The binder covers a patch of muconolactone Delta-isomerase, from Pseudomonadota, made mainly of two helices and their neighbouring loops. Prolines, alanines and a tryptophan give this surface a nonpolar character, with charged side chains and exposed backbone nearby. The binder is a nanobody that engages it through all three CDRs and part of the framework. All structures and binding effects here are computed, and only experiments could confirm them.

Target sequence: MLFMVRIKVELPGDMEPAQVKALGDAEADRAIELVQAGRMRKVWRIVGERANFSIWEADSLEDFHADICSLPLHPWMTVDVTPMIEHPATQAYEDRVGPFPTI

Starting nanobody: QVQLQESGGGLVQAGGSLRLSCTTSGFTSDDYQISWFRQAPGEEREFVGAITLISGRSYYADSVKGRFTISRDNAKNTFYLQMNSLKTEDTAVYYCAAVESGKKSRKGYDYWGQGTQVTVSS

Predicted starting complex, target first:
């Protein structure tokens, strides 16, 4: 199952720099594990915001929910999720031309 | 109502070990994080470390990394701070705190314990 995810992070103003660093390091470590497991397929910085778009893959809604909630920054996130499937135009291009261009 | 209570504080010699407990109640889900903080007299509150419940992952401030470990019991209602190789600069009141994941928090942590004193003597 594929998901497009928009995550925005808003840290409270009373969080001290040492805690912000520890959270950021733990978030990066968890994101790396999810990428290596094939569960986070791609992530992009939304320009000008502490936010990203990312593509996630999971075998179930429960597994996807657990993966999102496993992020150390989750308590301070706004998470928007759009489930996706392959578009017919992708299949038509691959049938007629060749592999769909990658980004 | 969510409640947190620390216990296990006391006097210990430098180089020694101590385990603190944080007993939790009143959470409506397993979707929260428990954090440990400390505050020495005349100083600002300092982050020590945290554990996420869903992943069981822990993370720590650099000042305690490798010496302190956060864990939970199998009942998921008690959290431990294992403190090893204690130093006199670890002397502080230790607090546990919680934030619920799955609802947007506008503050760092929604719930706080009363604290437990740890004193490390040379």
């Amino acid at each position: 199952m594929l998901f497009m995810v928009r995550i925005k992070v808003e840290l409270p103003g009373d969080m001290e720099p040492a805690q912000v660093k520890a959270l950021g390091d733990a978030e990066a470590d968890r994101a790396i594990e999810l990428v290596q497991a094939g569960r986070m397929r791609k992530v992009w910085r939304i320009v000008g915001e502490r936010a990203n778009f990312s593509i996630w893959e999971a075998d179930s809604l429960e597994d996807f929910h657990a993966d999102i909630c496993s992020l150390p920054l989750h308590p301070w996130m706004t998470v928007d999720v759009t489930p996706m499937i392959e578009h017919p135009a992708t299949q038509a291009y691959e049938d007629r031309v060749g592999p769909f261009p990658t980004i | 109502q969510v409640q947190l209570q620390e216990s296990g504080g006391g006097l210990v010699q430098a180089g020694g070990s101590l385990r603190l407990s944080c007993t939790t109640s009143g959470f409506t889900s397993d979707d929260y994080q428990i954090s440990w903080f400390r505050q020495a007299p005349g100083e600002e509150r300092e982050f020590v470390g945290a554990i996420t419940l869903i992943s069981g992952r822990s993370y720590y401030a650099d000042s305690v990394k490798g010496r302190f470990t956060i864990s939970r019991d199998n009942a998921k209602n008690t959290f431990y701070l294992q403190m090893n190789s204690l130093k006199t600069e670890d002397t502080a009141v230790y607090y546990c705190a919680a934030v619920e994941s799955g609802k947007k928090s506008r503050k760092g942590y929604d719930y706080w314990g009363q604290g437990t004193q740890v004193t490390v003597s040379s």

Numbering is sequential along each chain and follows no antibody scheme. Each mutant is made from, and compared with, the parent sequence, meaning the best design up to that point.

## Y59D/E100P

Binder Tyr59, in CDR2, lies against target Leu23, Ala26 and Pro72, while Glu100, in CDR3, only grazes target Pro75. Y59D/E100P is a far poorer predicted binder. No reliable pose emerges, so there are no new contacts to inspect. Putting a charge on a nonpolar patch and constraining CDR3 with proline could each be costly.

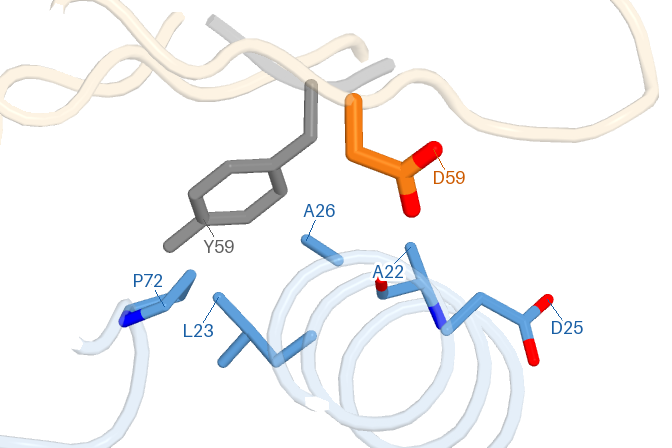
Y59D beside target Ala22, Leu23, Asp25, Ala26 and Pro72, with the old side chain gray, the new one orange and target residues blue. In every panel, a dashed line is a polar contact in that particular model; the description keeps to bonds found in a majority of the models.

## R57F/R106A

This mutant replaces two binder arginines. Arg57, in CDR2, forms a salt bridge with target Glu33 but presses against the similarly charged Arg30; Arg106, in CDR3, brushes target Pro12. Predicted affinity rises, and both edits enter the parent sequence. Phe57 rests on target Arg30 and Pro72, Ala106 stays peripheral, and binder Thr52 now meets target Ser70. Exchanging repulsion for aromatic packing is a plausible reason, although the edits are not separated here.

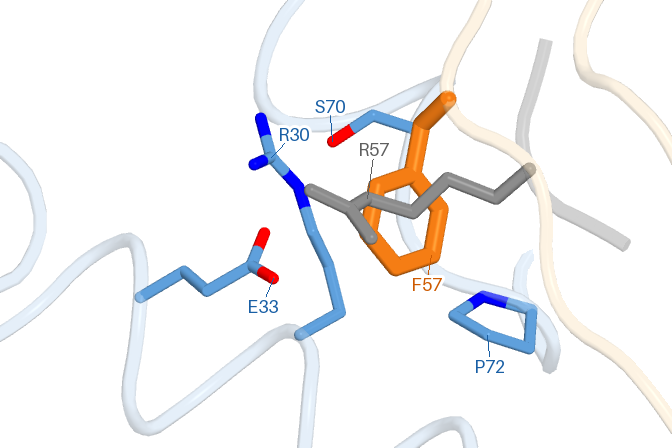
R57F with target Arg30, Glu33, Ser70 and Pro72.

## S101T/G102A

In CDR3, Ser101 hydrogen-bonds to target His74, and Gly102 lightly touches target Pro75. S101T/G102A is predicted to impair binding. Thr101 lies against His74 and Pro75 without the hydrogen bond, and Ala102 makes no lasting contact. The cost may come from the lost bond or from giving up glycine's backbone freedom.

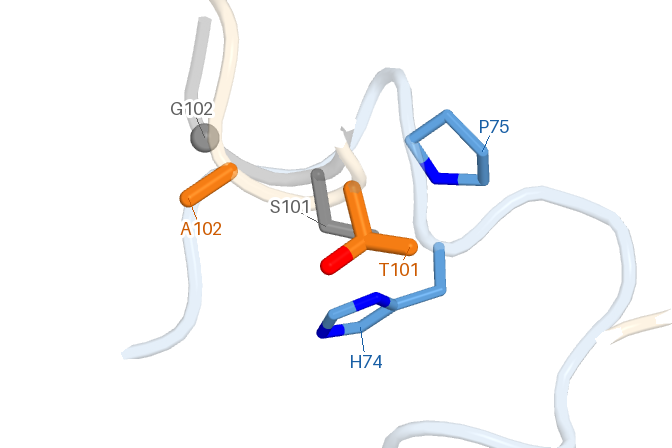
S101T/G102A beside target His74 and Pro75.

## S55D/K107F

Both binder positions are marginal, with Ser55 in CDR2 near target Ala66 and Ser70, and Lys107 in CDR3 near target Pro12 and Asp14. With S55D/K107F, predicted affinity falls. Yet Asp55 gains a salt bridge to target Arg30, and Phe107 meets Asp14 through packing and a backbone hydrogen bond. These contacts do not explain the decline.

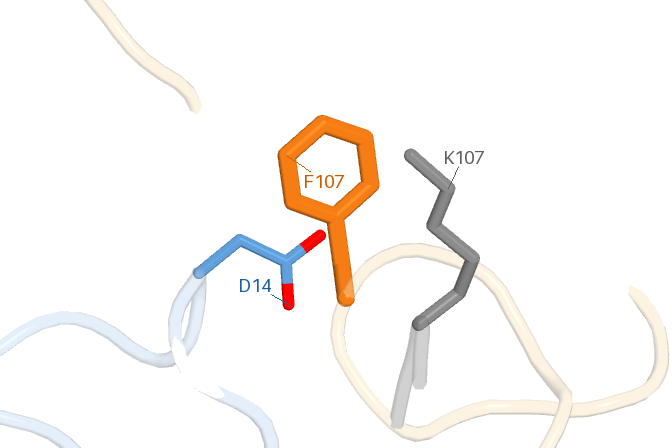
K107F next to target Asp14.

## D30E/V99F

Binder Asp30, in CDR1, has no steady partner, whereas Val99, in CDR3, sits on target Pro75 and Trp76. The D30E/V99F mutant is a poorer predicted binder. Glu30 remains unengaged, and Phe99 keeps Trp76 but loses Pro75. The pose shifts, separating framework Phe37 from target Gln19, which suggests that the ring is too bulky for position 99.

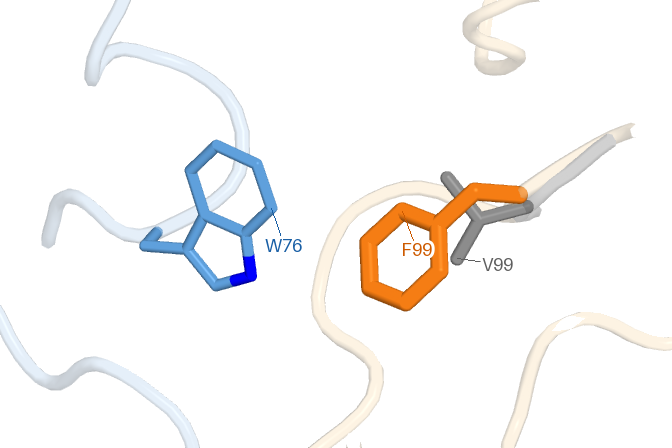
V99F against target Trp76, with the old binder laid onto the new pose.

## Y59I/S101Y

These edits replace the binder's Tyr59, which covers target Leu23, Ala26 and Pro72, and its Ser101, which bonds to target His74. Predicted affinity falls. Ile59 exchanges Leu23 for target Ala22, while Tyr101 leans on target Cys69 and His74 without the hydrogen bond. Either the missing ring at 59 or the missing bond could contribute.

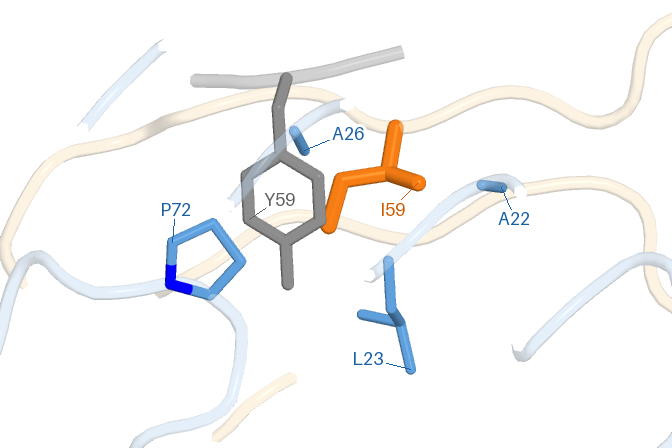
Y59I among target Ala22, Leu23, Ala26 and Pro72.

## E100M

E100M removes the charge of binder Glu100, which only skims target Pro75. Predicted binding is about the same, and the parent sequence stays. Methionine is just as loosely engaged, so this side chain probably contributes little to the interface.

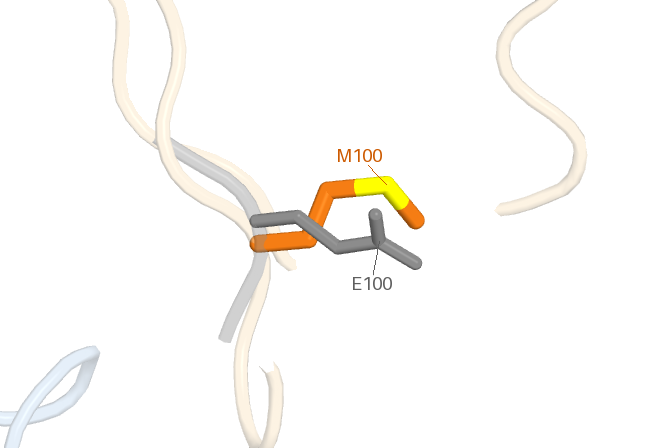
E100M, with no target residue close enough to draw.

## F57Y

Binder Phe57 rests on target Arg30 and Pro72, and F57Y adds a hydroxyl to its ring. Predicted affinity is essentially unchanged, so phenylalanine stays. Tyr57 keeps the same partners, suggesting that the shared ring does the work.

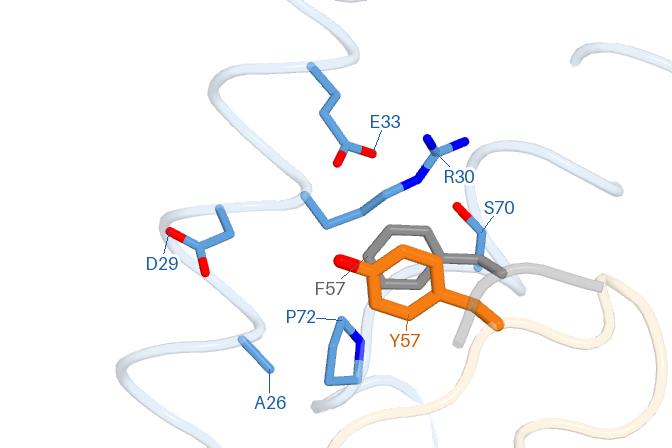
F57Y with target Ala26, Asp29, Arg30, Glu33, Ser70 and Pro72.

## S55W/Y59V

Within CDR2, this mutant enlarges Ser55, at the fringe of target Ala66 and Ser70, and shrinks Tyr59, which spans target Leu23, Ala26 and Pro72. The pair is predicted to impair binding. In a shifted pose, Trp55 reaches target Arg30 and Glu33, Val59 holds only target Ala22, and binder Gln33 leaves target Pro75. The tryptophan may displace the binder, or simply fail to replace the packing lost at 59.

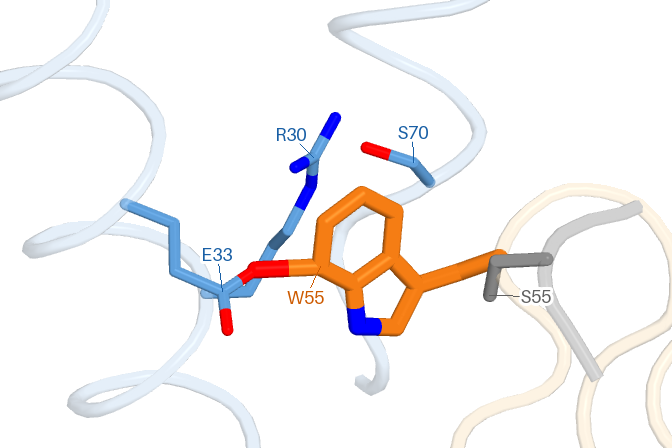
S55W near target Arg30, Glu33 and Ser70, with the old binder laid onto the new pose.

## I54M/S101Y

Binder Ile54, in CDR2, contacts target Ala66 and Cys69, and binder Ser101 bonds to target His74. I54M/S101Y leaves predicted affinity about level, and neither edit is kept. Met54 covers the same residues, while Tyr101 lies along target His74 and Pro75. Tyrosine seems tolerable at 101, which hints that position 59 was the trouble in Y59I/S101Y.

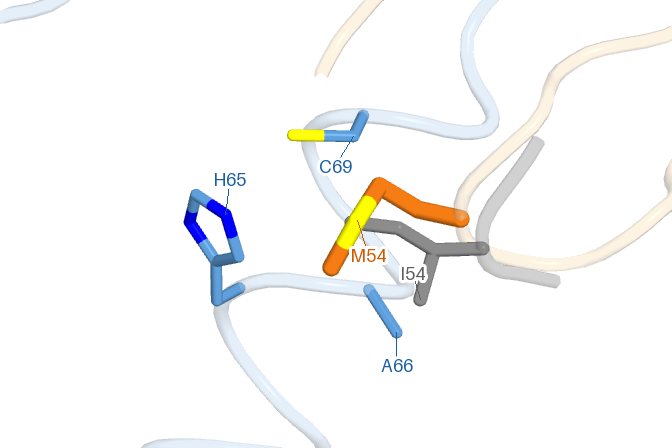
I54M beside target His65, Ala66 and Cys69.

## Y59F

Y59F takes only the hydroxyl from binder Tyr59, where it sits over target Leu23, Ala26 and Pro72. The mutant is a comparable predicted binder, and tyrosine is retained. Phe59 preserves this packing, so the hydroxyl appears dispensable.

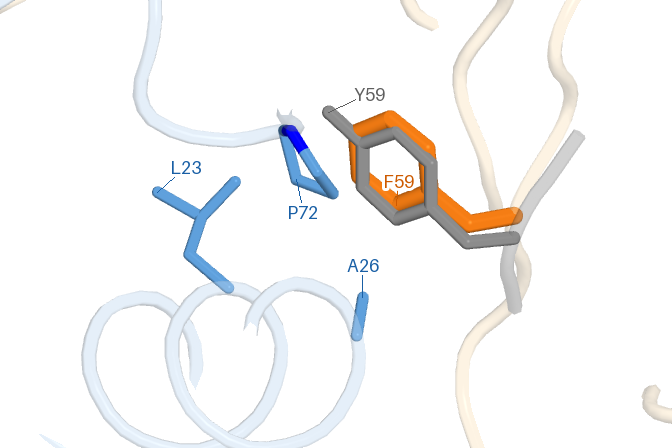
Y59F over target Leu23, Ala26 and Pro72.

## Q33R/G108W

Binder Gln33, in CDR1, hydrogen-bonds to the backbone of target Leu71 and lies against Pro75. Gly108, in CDR3, just reaches target Pro12 and Trp76. Predicted affinity falls with Q33R/G108W, and the complex cannot be modelled with confidence. Both edits add bulk near the target, so crowding is possible, but there is no dependable pose to show it.

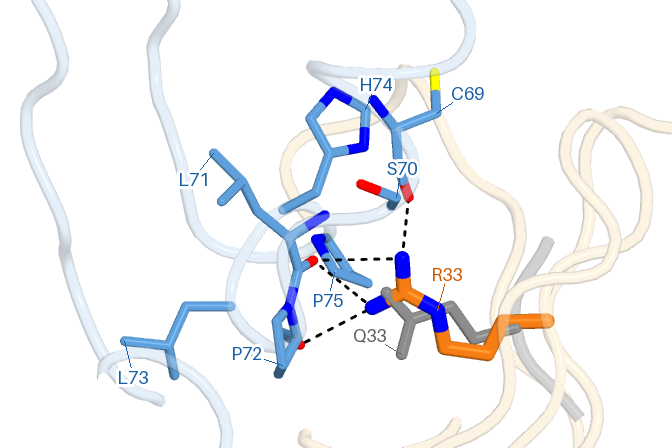
Q33R alongside the target stretch from Cys69 to Pro75.

## V99I/A106R

In CDR3, V99I adds a carbon to the valine on target Pro75 and Trp76, and A106R restores arginine where alanine brushes target Pro12 and Asp14. This mutant is a better predicted binder and becomes the parent sequence. Ile99 keeps both of valine's partners, while Arg106 makes only glancing contacts. Elsewhere, binder Asp31 gains a hydrogen bond to target His65, and the backbone of framework Phe47 bonds to target Glu16. A snugger fit at 99 is plausible, though either edit could contribute.

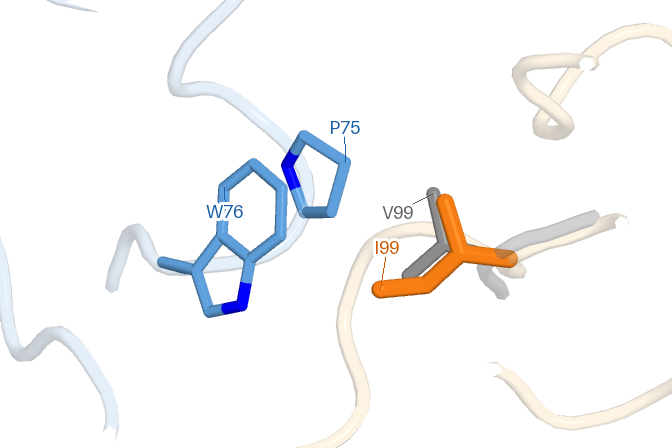
V99I against target Pro75 and Trp76.

## T52V

Binder Thr52, in CDR2, touches target Ser70, and T52V swaps its hydroxyl for a methyl. The edit is predicted to improve binding and is carried forward. Val52 still contacts Ser70, now joined by binder Ile54, although binder Ser101 loses a hydrogen bond to target His74. Valine probably fills the same space without the cost of burying a hydroxyl that has no bonding partner on the target.

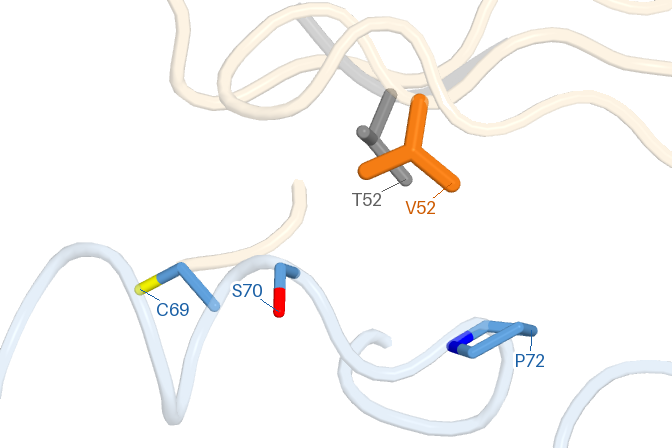
T52V with target Cys69, Ser70 and Pro72.

## F57Y/Y59L

Binder Phe57 now spreads over target Ala26, Asp29, Arg30, Glu33 and Pro72, and binder Tyr59 over target Ala22, Leu23, Ala26 and Pro72. F57Y/Y59L gives a poorer predicted binder. Tyr57 only skims the helix, and neither it nor Leu59 holds Pro72. Since F57Y alone was neutral in an earlier parent sequence, losing the ring at 59 is the likelier cause.

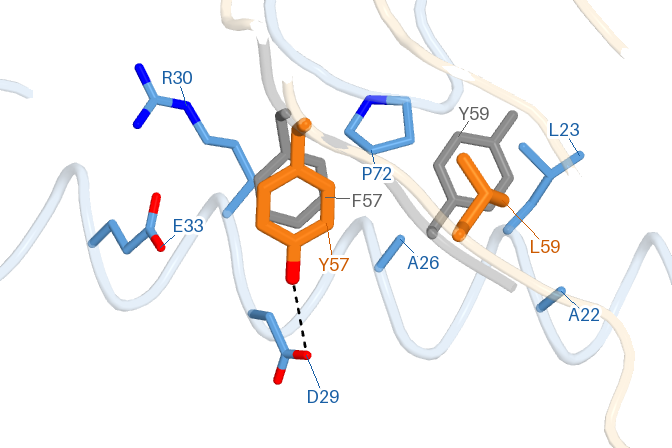
F57Y/Y59L with target Ala22, Leu23, Ala26, Asp29, Arg30, Glu33 and Pro72.

## R106A

R106A trims binder Arg106, which has no persistent target contact in this parent sequence. Predicted affinity holds steady, and the edit is not adopted. Alanine finds no partner either, consistent with a position that faces solvent here.

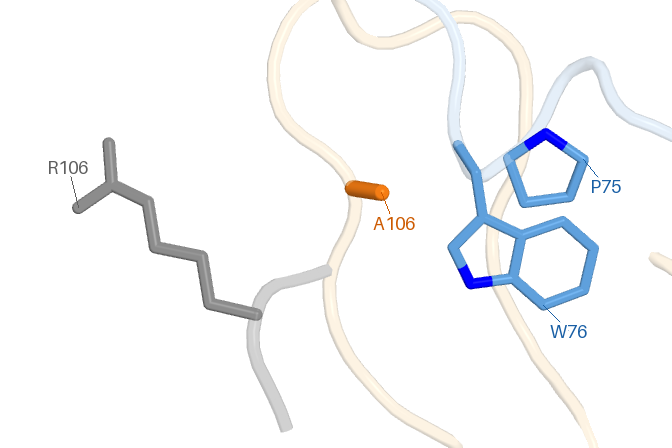
R106A with target Pro75 and Trp76, the old binder laid onto the new pose.

## V52Y

V52Y puts a large ring where binder Val52 meets target Ser70. Predicted affinity falls sharply. The pose moves, and Tyr52 bonds to the backbone of target Pro72 and lies on Pro75, the very contacts that binder Gln33 loses. The tyrosine seems to have no room except at the expense of this neighbour.

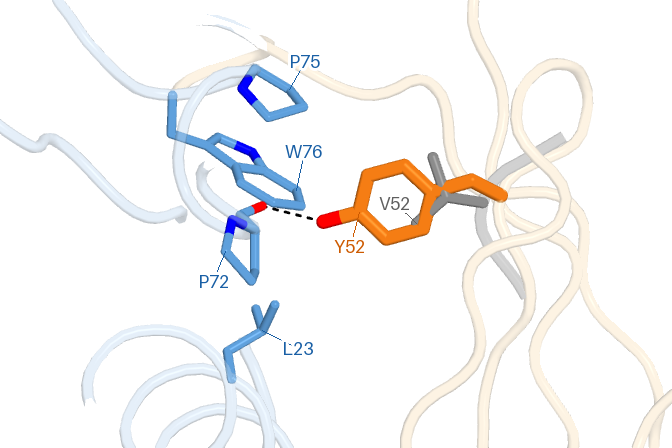
V52Y with target Leu23, Pro72, Pro75 and Trp76, the old binder laid onto the new pose.

## D31N

Binder Asp31, in CDR1, is only lightly in touch with target His65 and Cys69 in this parent sequence. Neutralizing it with D31N makes little predicted difference, so aspartate stays. Asn31 sits just as loosely, suggesting that the charge matters little.

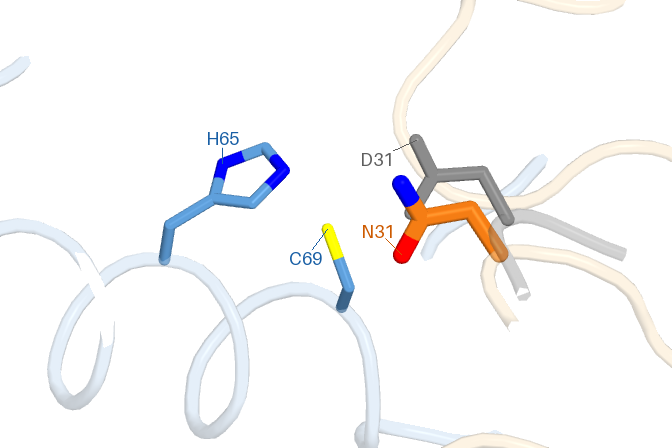
D31N near target His65 and Cys69.

## S101R/R106A

Binder Ser101 lies against target His74 and bonds to it through its own backbone, while binder Arg106 is unengaged. With S101R/R106A, predicted affinity rises, and both edits are kept. Arg101 hydrogen-bonds to the backbone of target His74 and Met77, binder Gly102 makes a backbone-to-backbone bond with target Pro75, and Ala106 adds packing and a backbone bond to target Asp14. Because R106A alone was neutral, the gain probably depends on Arg101 reaching backbone carbonyls, perhaps with help from the smaller residue at 106.

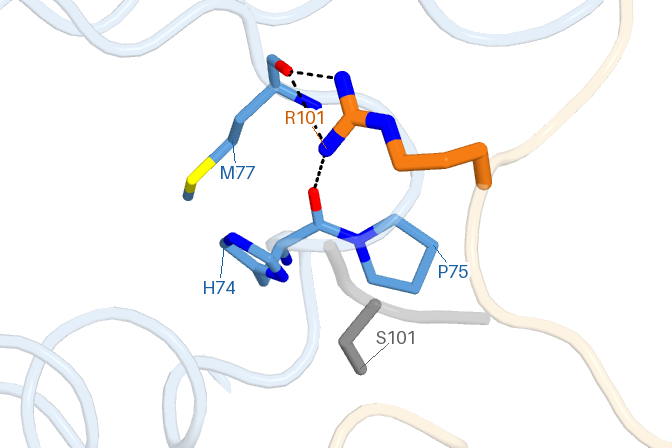
S101R with target His74, Pro75 and Met77, the old binder laid onto the new pose.

## What the target wants

The best design overall carries T52V/R57F/V99I/S101R/R106A. It is a far better predicted binder than the starting nanobody, and its interface is modelled with confidence.

Final nanobody: QVQLQESGGGLVQAGGSLRLSCTTSGFTSDDYQISWFRQAPGEEREFVGAIVLISGFSYYADSVKGRFTISRDNAKNTFYLQMNSLKTEDTAVYYCAAIERGKKSAKGYDYWGQGTQVTVSS

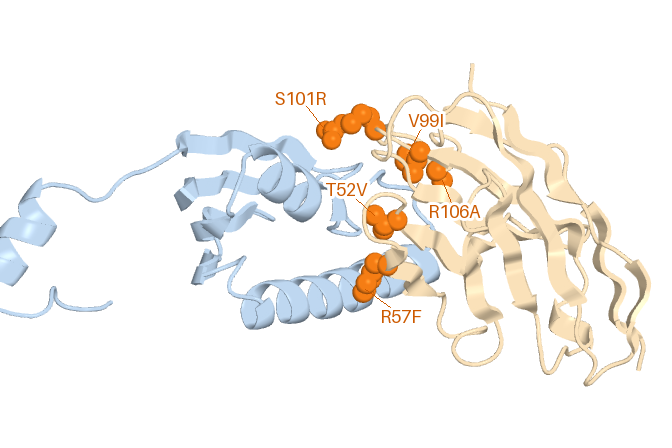
The whole final complex, with the target pale blue, the binder pale orange and side chains that differ from the start as orange spheres.

In CDR2, the predictions favor aromatic rings at 57 and 59, covering target Pro72 and the helix face from Ala22 to Arg30. Phenylalanine and tyrosine serve about equally at either position, whereas every mutant without a ring at 59 fares worse, although each has a second edit. Position 52 is best kept small and nonpolar against target Ser70, with a hydrophobic residue at 54 over target Ala66 and Cys69.

In CDR3, they favor a branched aliphatic side chain at 99 on target Pro75 and Trp76, and arginine at 101 donating hydrogen bonds to the target backbone, accompanied by alanine at 106. Unchanged binder residues complete the modelled interface: Gln33 bonds to the backbone of target Pro72; Phe37, Phe47 and Tyr109 gather around target Gln19; and Asp62 pairs with target Lys21.

The clearest thing to avoid is a large ring at 52. Paired edits also argue, less directly, against a positive charge at 57 beside target Arg30, an aromatic ring at 99, and added bulk at 33 and 108.